Researcher: The target is the putative enoyl-[acyl-carrier-protein] reductase II from Moraxella equi.

Target sequence: MLDNGADMVAVGTAFLTTYESPINPLWKKRLLSATGNDTRLTRLYSGKWARGVVTGYMQDFAQLDNDDLPNYPTLNAMTKSLRAHGATTQNSELMSLWSGVGVADCRDESMSELVARLAGMP

Starting minibinder: MSKVDRTFNRLISLANQVTPHDAEMFRAVREMVEENPSLPDEDVIKVARLWIRMMERKIAAQRAAQ

Modeller: Every structure and binding effect here is a computed estimate, presumably reasonable but never measured.

Researcher: What happens if the binder changes H to S at position 21, V to I at 44 and W to F at 51?

Modeller: That mutant comes out ahead in the prediction and becomes the reference. In the binder's third helix, F51 keeps tryptophan's packing on target M78 and T79 but loses target F61. I44 stays on target M78, and S21, in the second helix, grazes target H85. The smaller ring may fit more easily, though no mutation can take the credit alone.

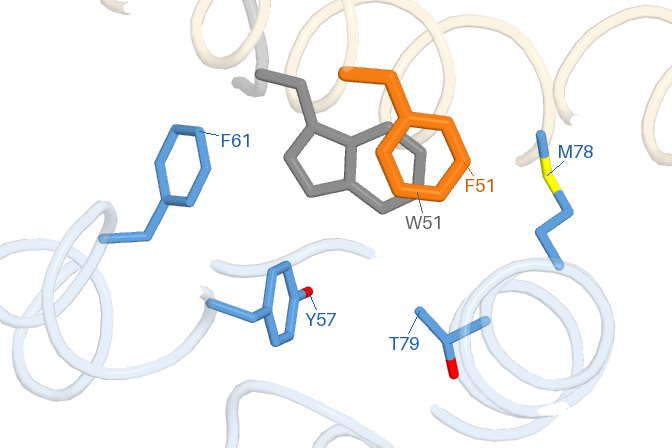
W to F at binder position 51, with the old side chain gray, the new one orange and target Y57, F61, M78 and T79 blue. Here and below, any dashes link polar atoms that lie close in one sampled model; the text goes by what most predictions agree on, which may be fewer bonds.

Researcher: And V to T at 29 with L to I at 50?

Modeller: The pair is predicted to strengthen binding, so both carry forward. T29 retains valine's contact with target M78, while its hydroxyl adds a hydrogen bond to target S81. I50 rests against target F61 and L64, which leucine only brushed. Either could explain the gain.

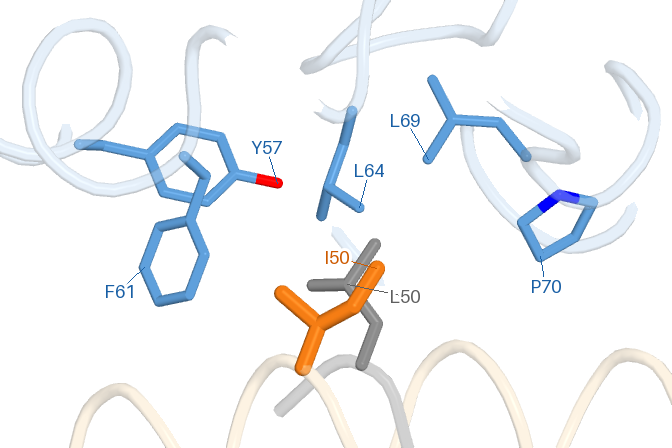
L to I at 50, beside target F61, L64 and P70.

Researcher: What about returning F to W at 51?

Modeller: It falls far behind the reference in the prediction. Tryptophan keeps target M78 and T79 and even adds L82, so lost contacts don't explain it. I infer that the larger ring fits this hydrophobic spot less well.

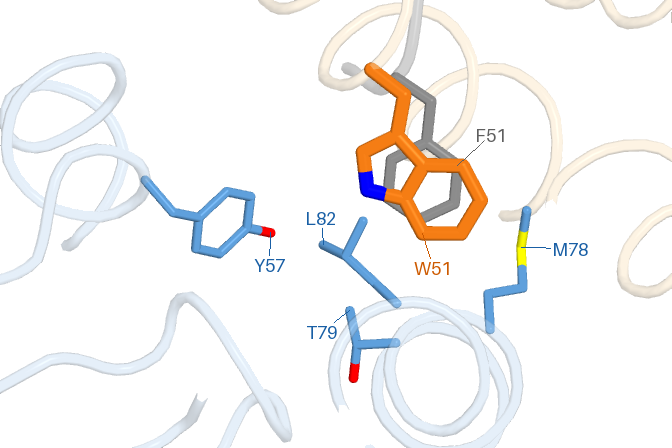
F to W at 51, near target M78, T79 and L82.

Researcher: T to F at 29 and F to N at 51?

Modeller: Together they are predicted to weaken binding greatly. The binder docks differently, with F29 on target F15 and M111, and N51 on target V11. Both have left target M78, perhaps because 29 becomes too bulky or 51 too polar.

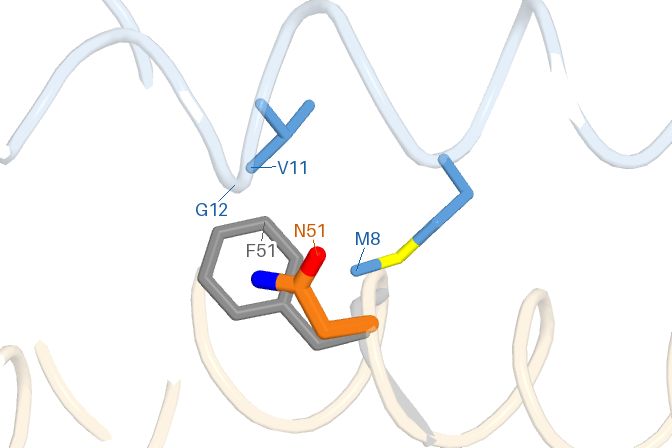
F to N at 51 near target M8, V11 and G12, with the old binder overlaid on the new pose.

Researcher: K to H at 46 with I to V at 50?

Modeller: The prediction puts this mutant well behind. Histidine trades lysine's salt bridge with target D68 for a hydrogen bond to that residue's backbone. The shorter V50 holds target L64 but no longer reaches F61. Losing either the charge pair or the packing could be responsible.

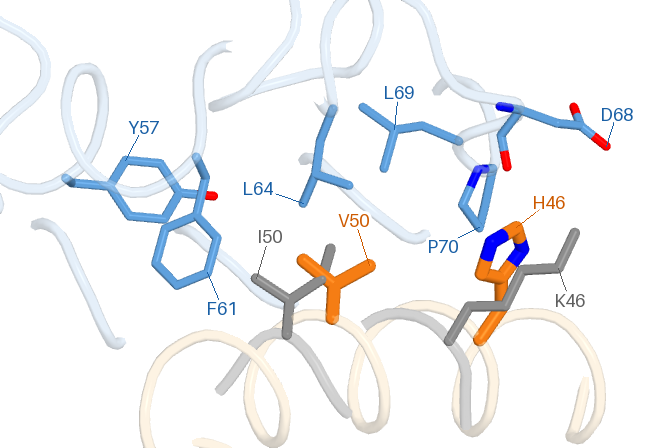
K to H at 46 and I to V at 50, with target F61, L64, D68 and P70.

Researcher: M to K at 32, L to S at 39 and P to L at 40?

Modeller: These come out behind in the prediction. M32 lay against target A77 and M78, and L39, in the binder's loop, against target P73 and T74. Neither polar replacement keeps a steady contact, while 40 just skims target T74 either way. Lost hydrophobic cover is the likely cost.

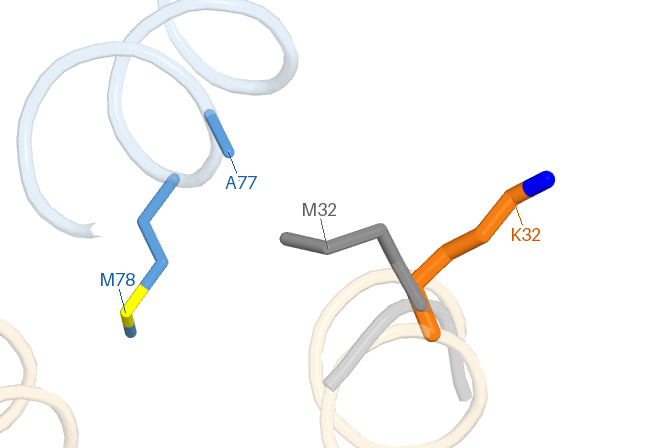
M to K at 32, next to target A77 and M78.

Researcher: Suppose we combine S to T at 21 with F to W at 51.

Modeller: Predicted binding is much weaker. T21, like serine, hardly meets target H85, and W51 keeps target M78 but loses T79. Tryptophan alone already did badly, so this says little about threonine.

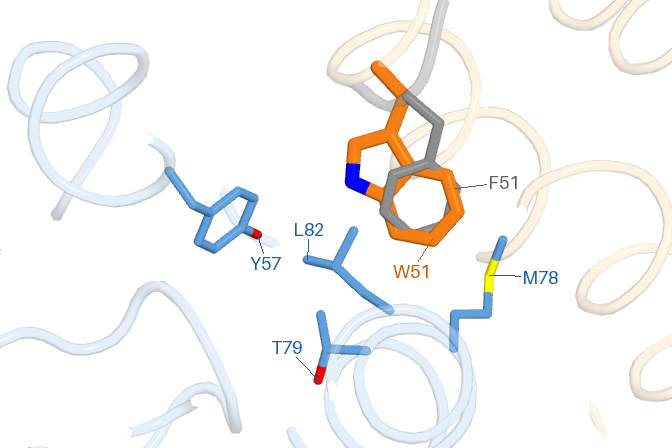
F to W at 51, with target Y57, M78, T79 and L82.

Researcher: T to L at 29 plus I to V at 50?

Modeller: This lands far behind in the prediction, with no reliable placement on the target. Leucine lacks the hydroxyl that bonded to target S81, and valine shortens the side chain touching target F61. Both V50 mutants fare poorly, but neither isolates it.

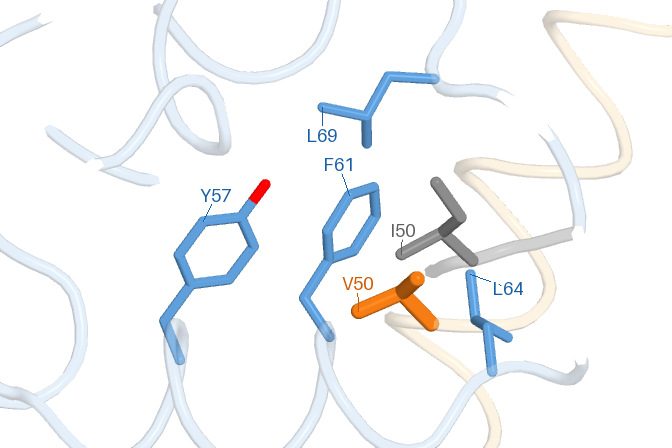
I to V at 50, near target Y57, F61 and L64.

Researcher: L to V at 39 and K to R at 46?

Modeller: They are predicted to weaken binding sharply. The docking is too uncertain to show whether arginine preserves the salt bridge to target D68, or valine the packing on target P73 and T74.

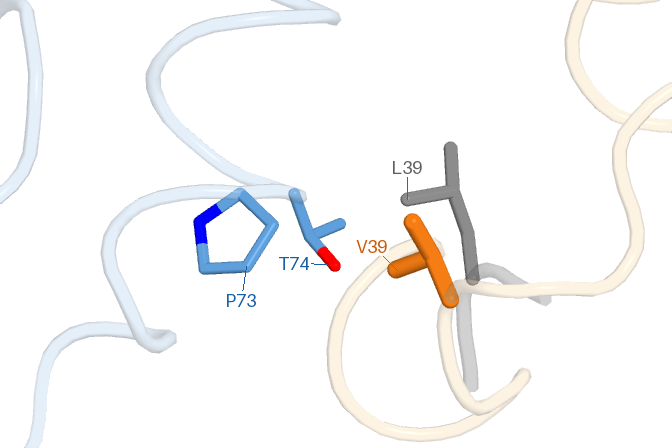
L to V at 39 near target P73 and T74, with the mutant overlaid on the reference pose.

Researcher: How does V to Q at 47 fare?

Modeller: It comes out about level in the prediction, so the reference stays. From the third helix, glutamine still touches target P70 and M78 but drops L75, while binder D43 gains a hydrogen bond to the backbone of target N71. A flexible polar side chain seems tolerated.

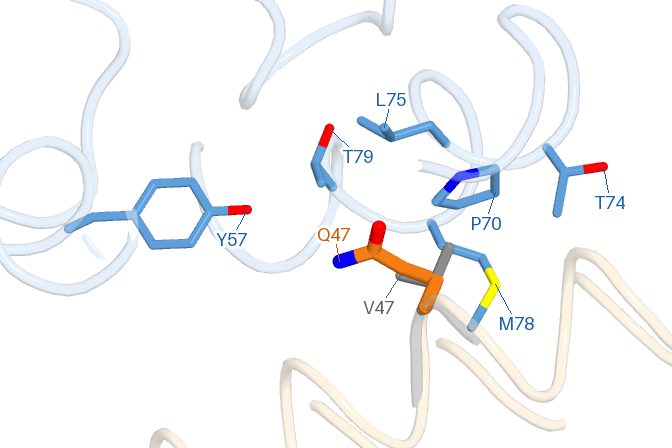
V to Q at 47, among target P70, L75 and M78.

Researcher: And V to Y at 47?

Modeller: Tyrosine is predicted to weaken binding severely, and no convincing pose emerges. Its rigid ring probably can't fit where valine sat, among target P70, L75 and M78.

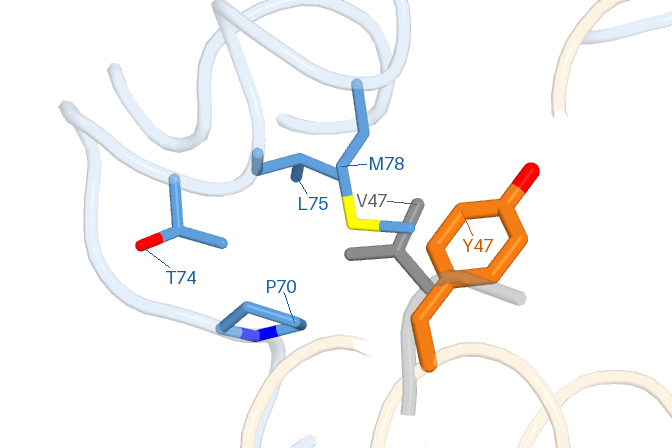
V to Y at 47, with target P70, T74, L75 and M78.

Researcher: What does L to V at 39 do alone?

Modeller: It trails far behind in the prediction, again without a dependable pose. Valine is hydrophobic too, so leucine's reach or shape against target P73 and T74 seems to matter. This mutation could account for the earlier result with R46.

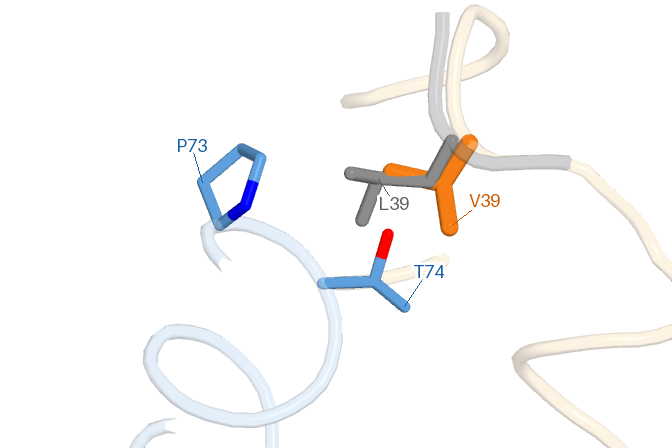
L to V at 39, beside target P73 and T74.

Researcher: V to I at 33 with F to Y at 51?

Modeller: Predicted binding weakens considerably. I33 touches target M78 as valine did, but Y51 only grazes target M78, T79 and L82, where phenylalanine packed on the first two. The hydroxyl may suit this greasy patch poorly, though I33 could contribute.

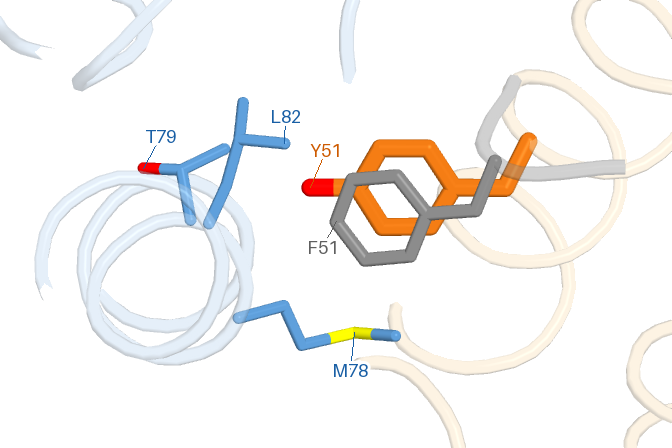
F to Y at 51, near target M78, T79 and L82.

Researcher: V to A at 47?

Modeller: Alanine comes out ahead in the prediction, giving a new reference. It keeps target P70 and M78 and gives up L75, while binder D43 gains packing on target N71. A small side chain may let the helix settle more comfortably.

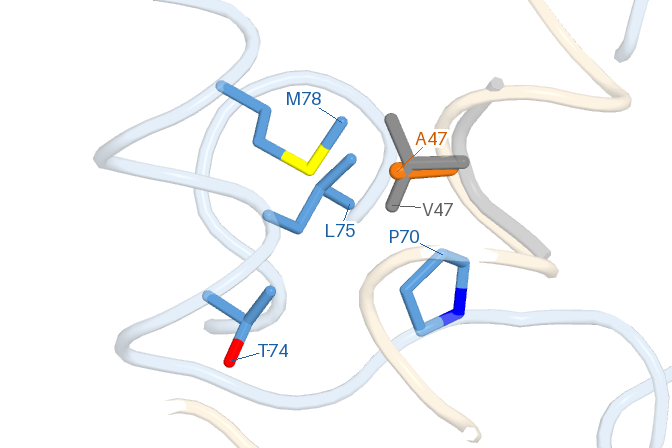
V to A at 47, among target P70, T74, L75 and M78.

Researcher: D to Q at 22 and K to E at 46?

Modeller: The prediction leaves that pair far behind, with no trustworthy pose. In the reference, D22 hydrogen-bonds to target H85, while K46 bonds to the backbone of target D67 and rests on D68 and P70. Glutamate beside those aspartates would plausibly be repelled, but the two mutations can't be separated.

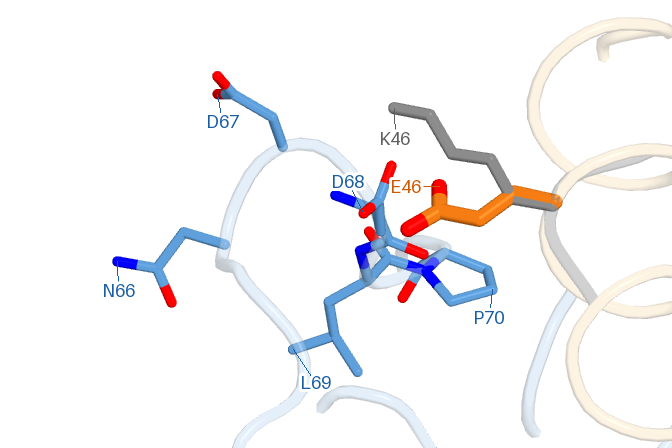
K to E at 46 near target D67, D68 and P70, with the mutant overlaid on the reference pose.

Researcher: D to G at 22, K to M at 46 and A to M at 47?

Modeller: They are predicted to weaken binding a great deal, and the placement is uncertain. Glycine removes the partner for target H85 and may loosen the helix. M46 lacks lysine's charge, and M47 adds bulk beside target P70 and M78. Any could matter.

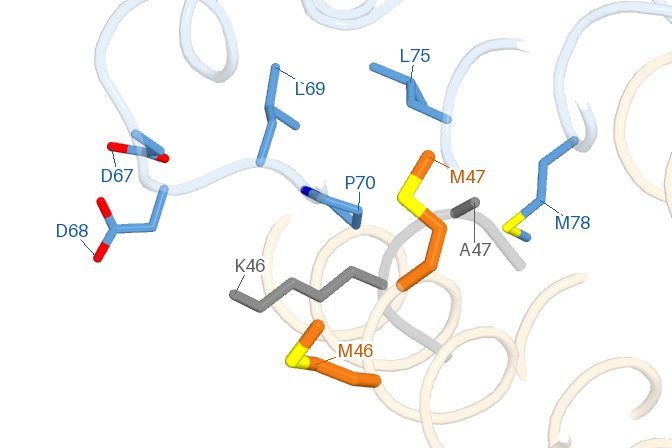
A to M at 47 and K to M at 46, near target D67, D68, P70 and M78.

Researcher: V to I at 33, D to Y at 43 and F to D at 51?

Modeller: That combination ends up far behind in the prediction, without a credible pose. V33 and F51 both met target M78, and D43 nestled against target P70, N71 and T74. Burying a charge at 51 or crowding 43 may be costly, but neither is isolated.

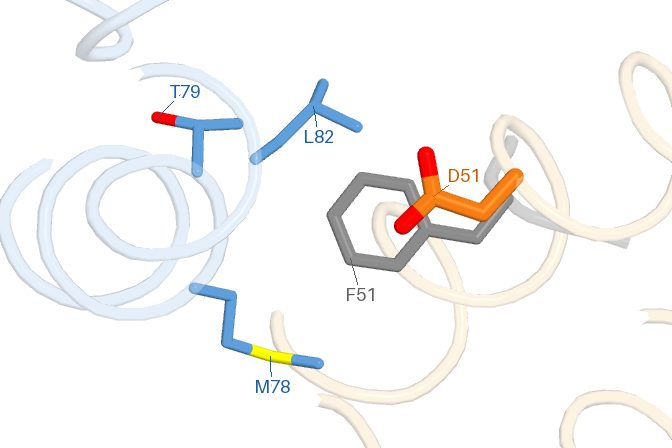
F to D at 51 near target M78, T79 and L82, with the mutant overlaid on the reference pose.

Researcher: Which design is best overall?

Modeller: The reference carrying S21, T29, I44, A47, I50 and F51. It comes out far ahead of the start in the prediction, with a confidently modelled interface.

Its sequence: MSKVDRTFNRLISLANQVTPSDAEMFRATREMVEENPSLPDEDIIKAARIFIRMMERKIAAQRAAQ

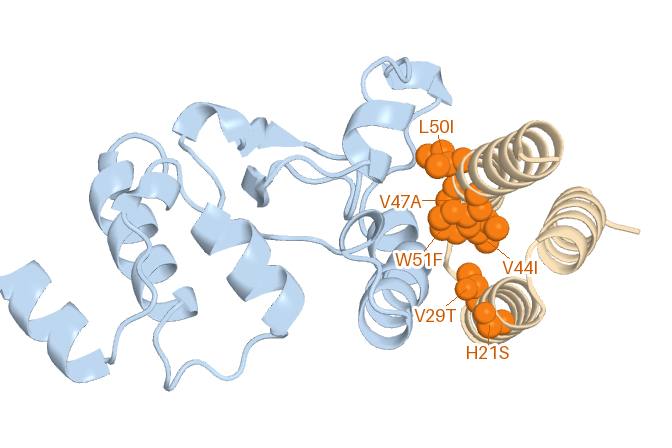
The final complex, with the target pale blue, the binder pale orange and side chains that differ from the start as orange spheres.

Researcher: What does this target want from a binder?

Modeller: The predictions favor a mostly hydrophobic face around target M78, supplied by binder T29, M32, V33, I44, A47 and F51. Binder I50 and M54 extend it over target F61, and M25 covers target L82. The clearest preferences are phenylalanine over tryptophan at 51, alanine over valine at 47, and leucine over valine at 39.

At the rim, the favored design has binder D22 bonding to target H85, D43 to the N71 backbone, and K46 beside target D67 and D68, though none was changed alone.

The predictions argue against a large ring at 47. Less certainly, because these mutations came in combinations, they disfavor polar residues at 51 or at 32 and 39, bulk at 29, a shorter side chain at 50, and losing the positive charge at 46.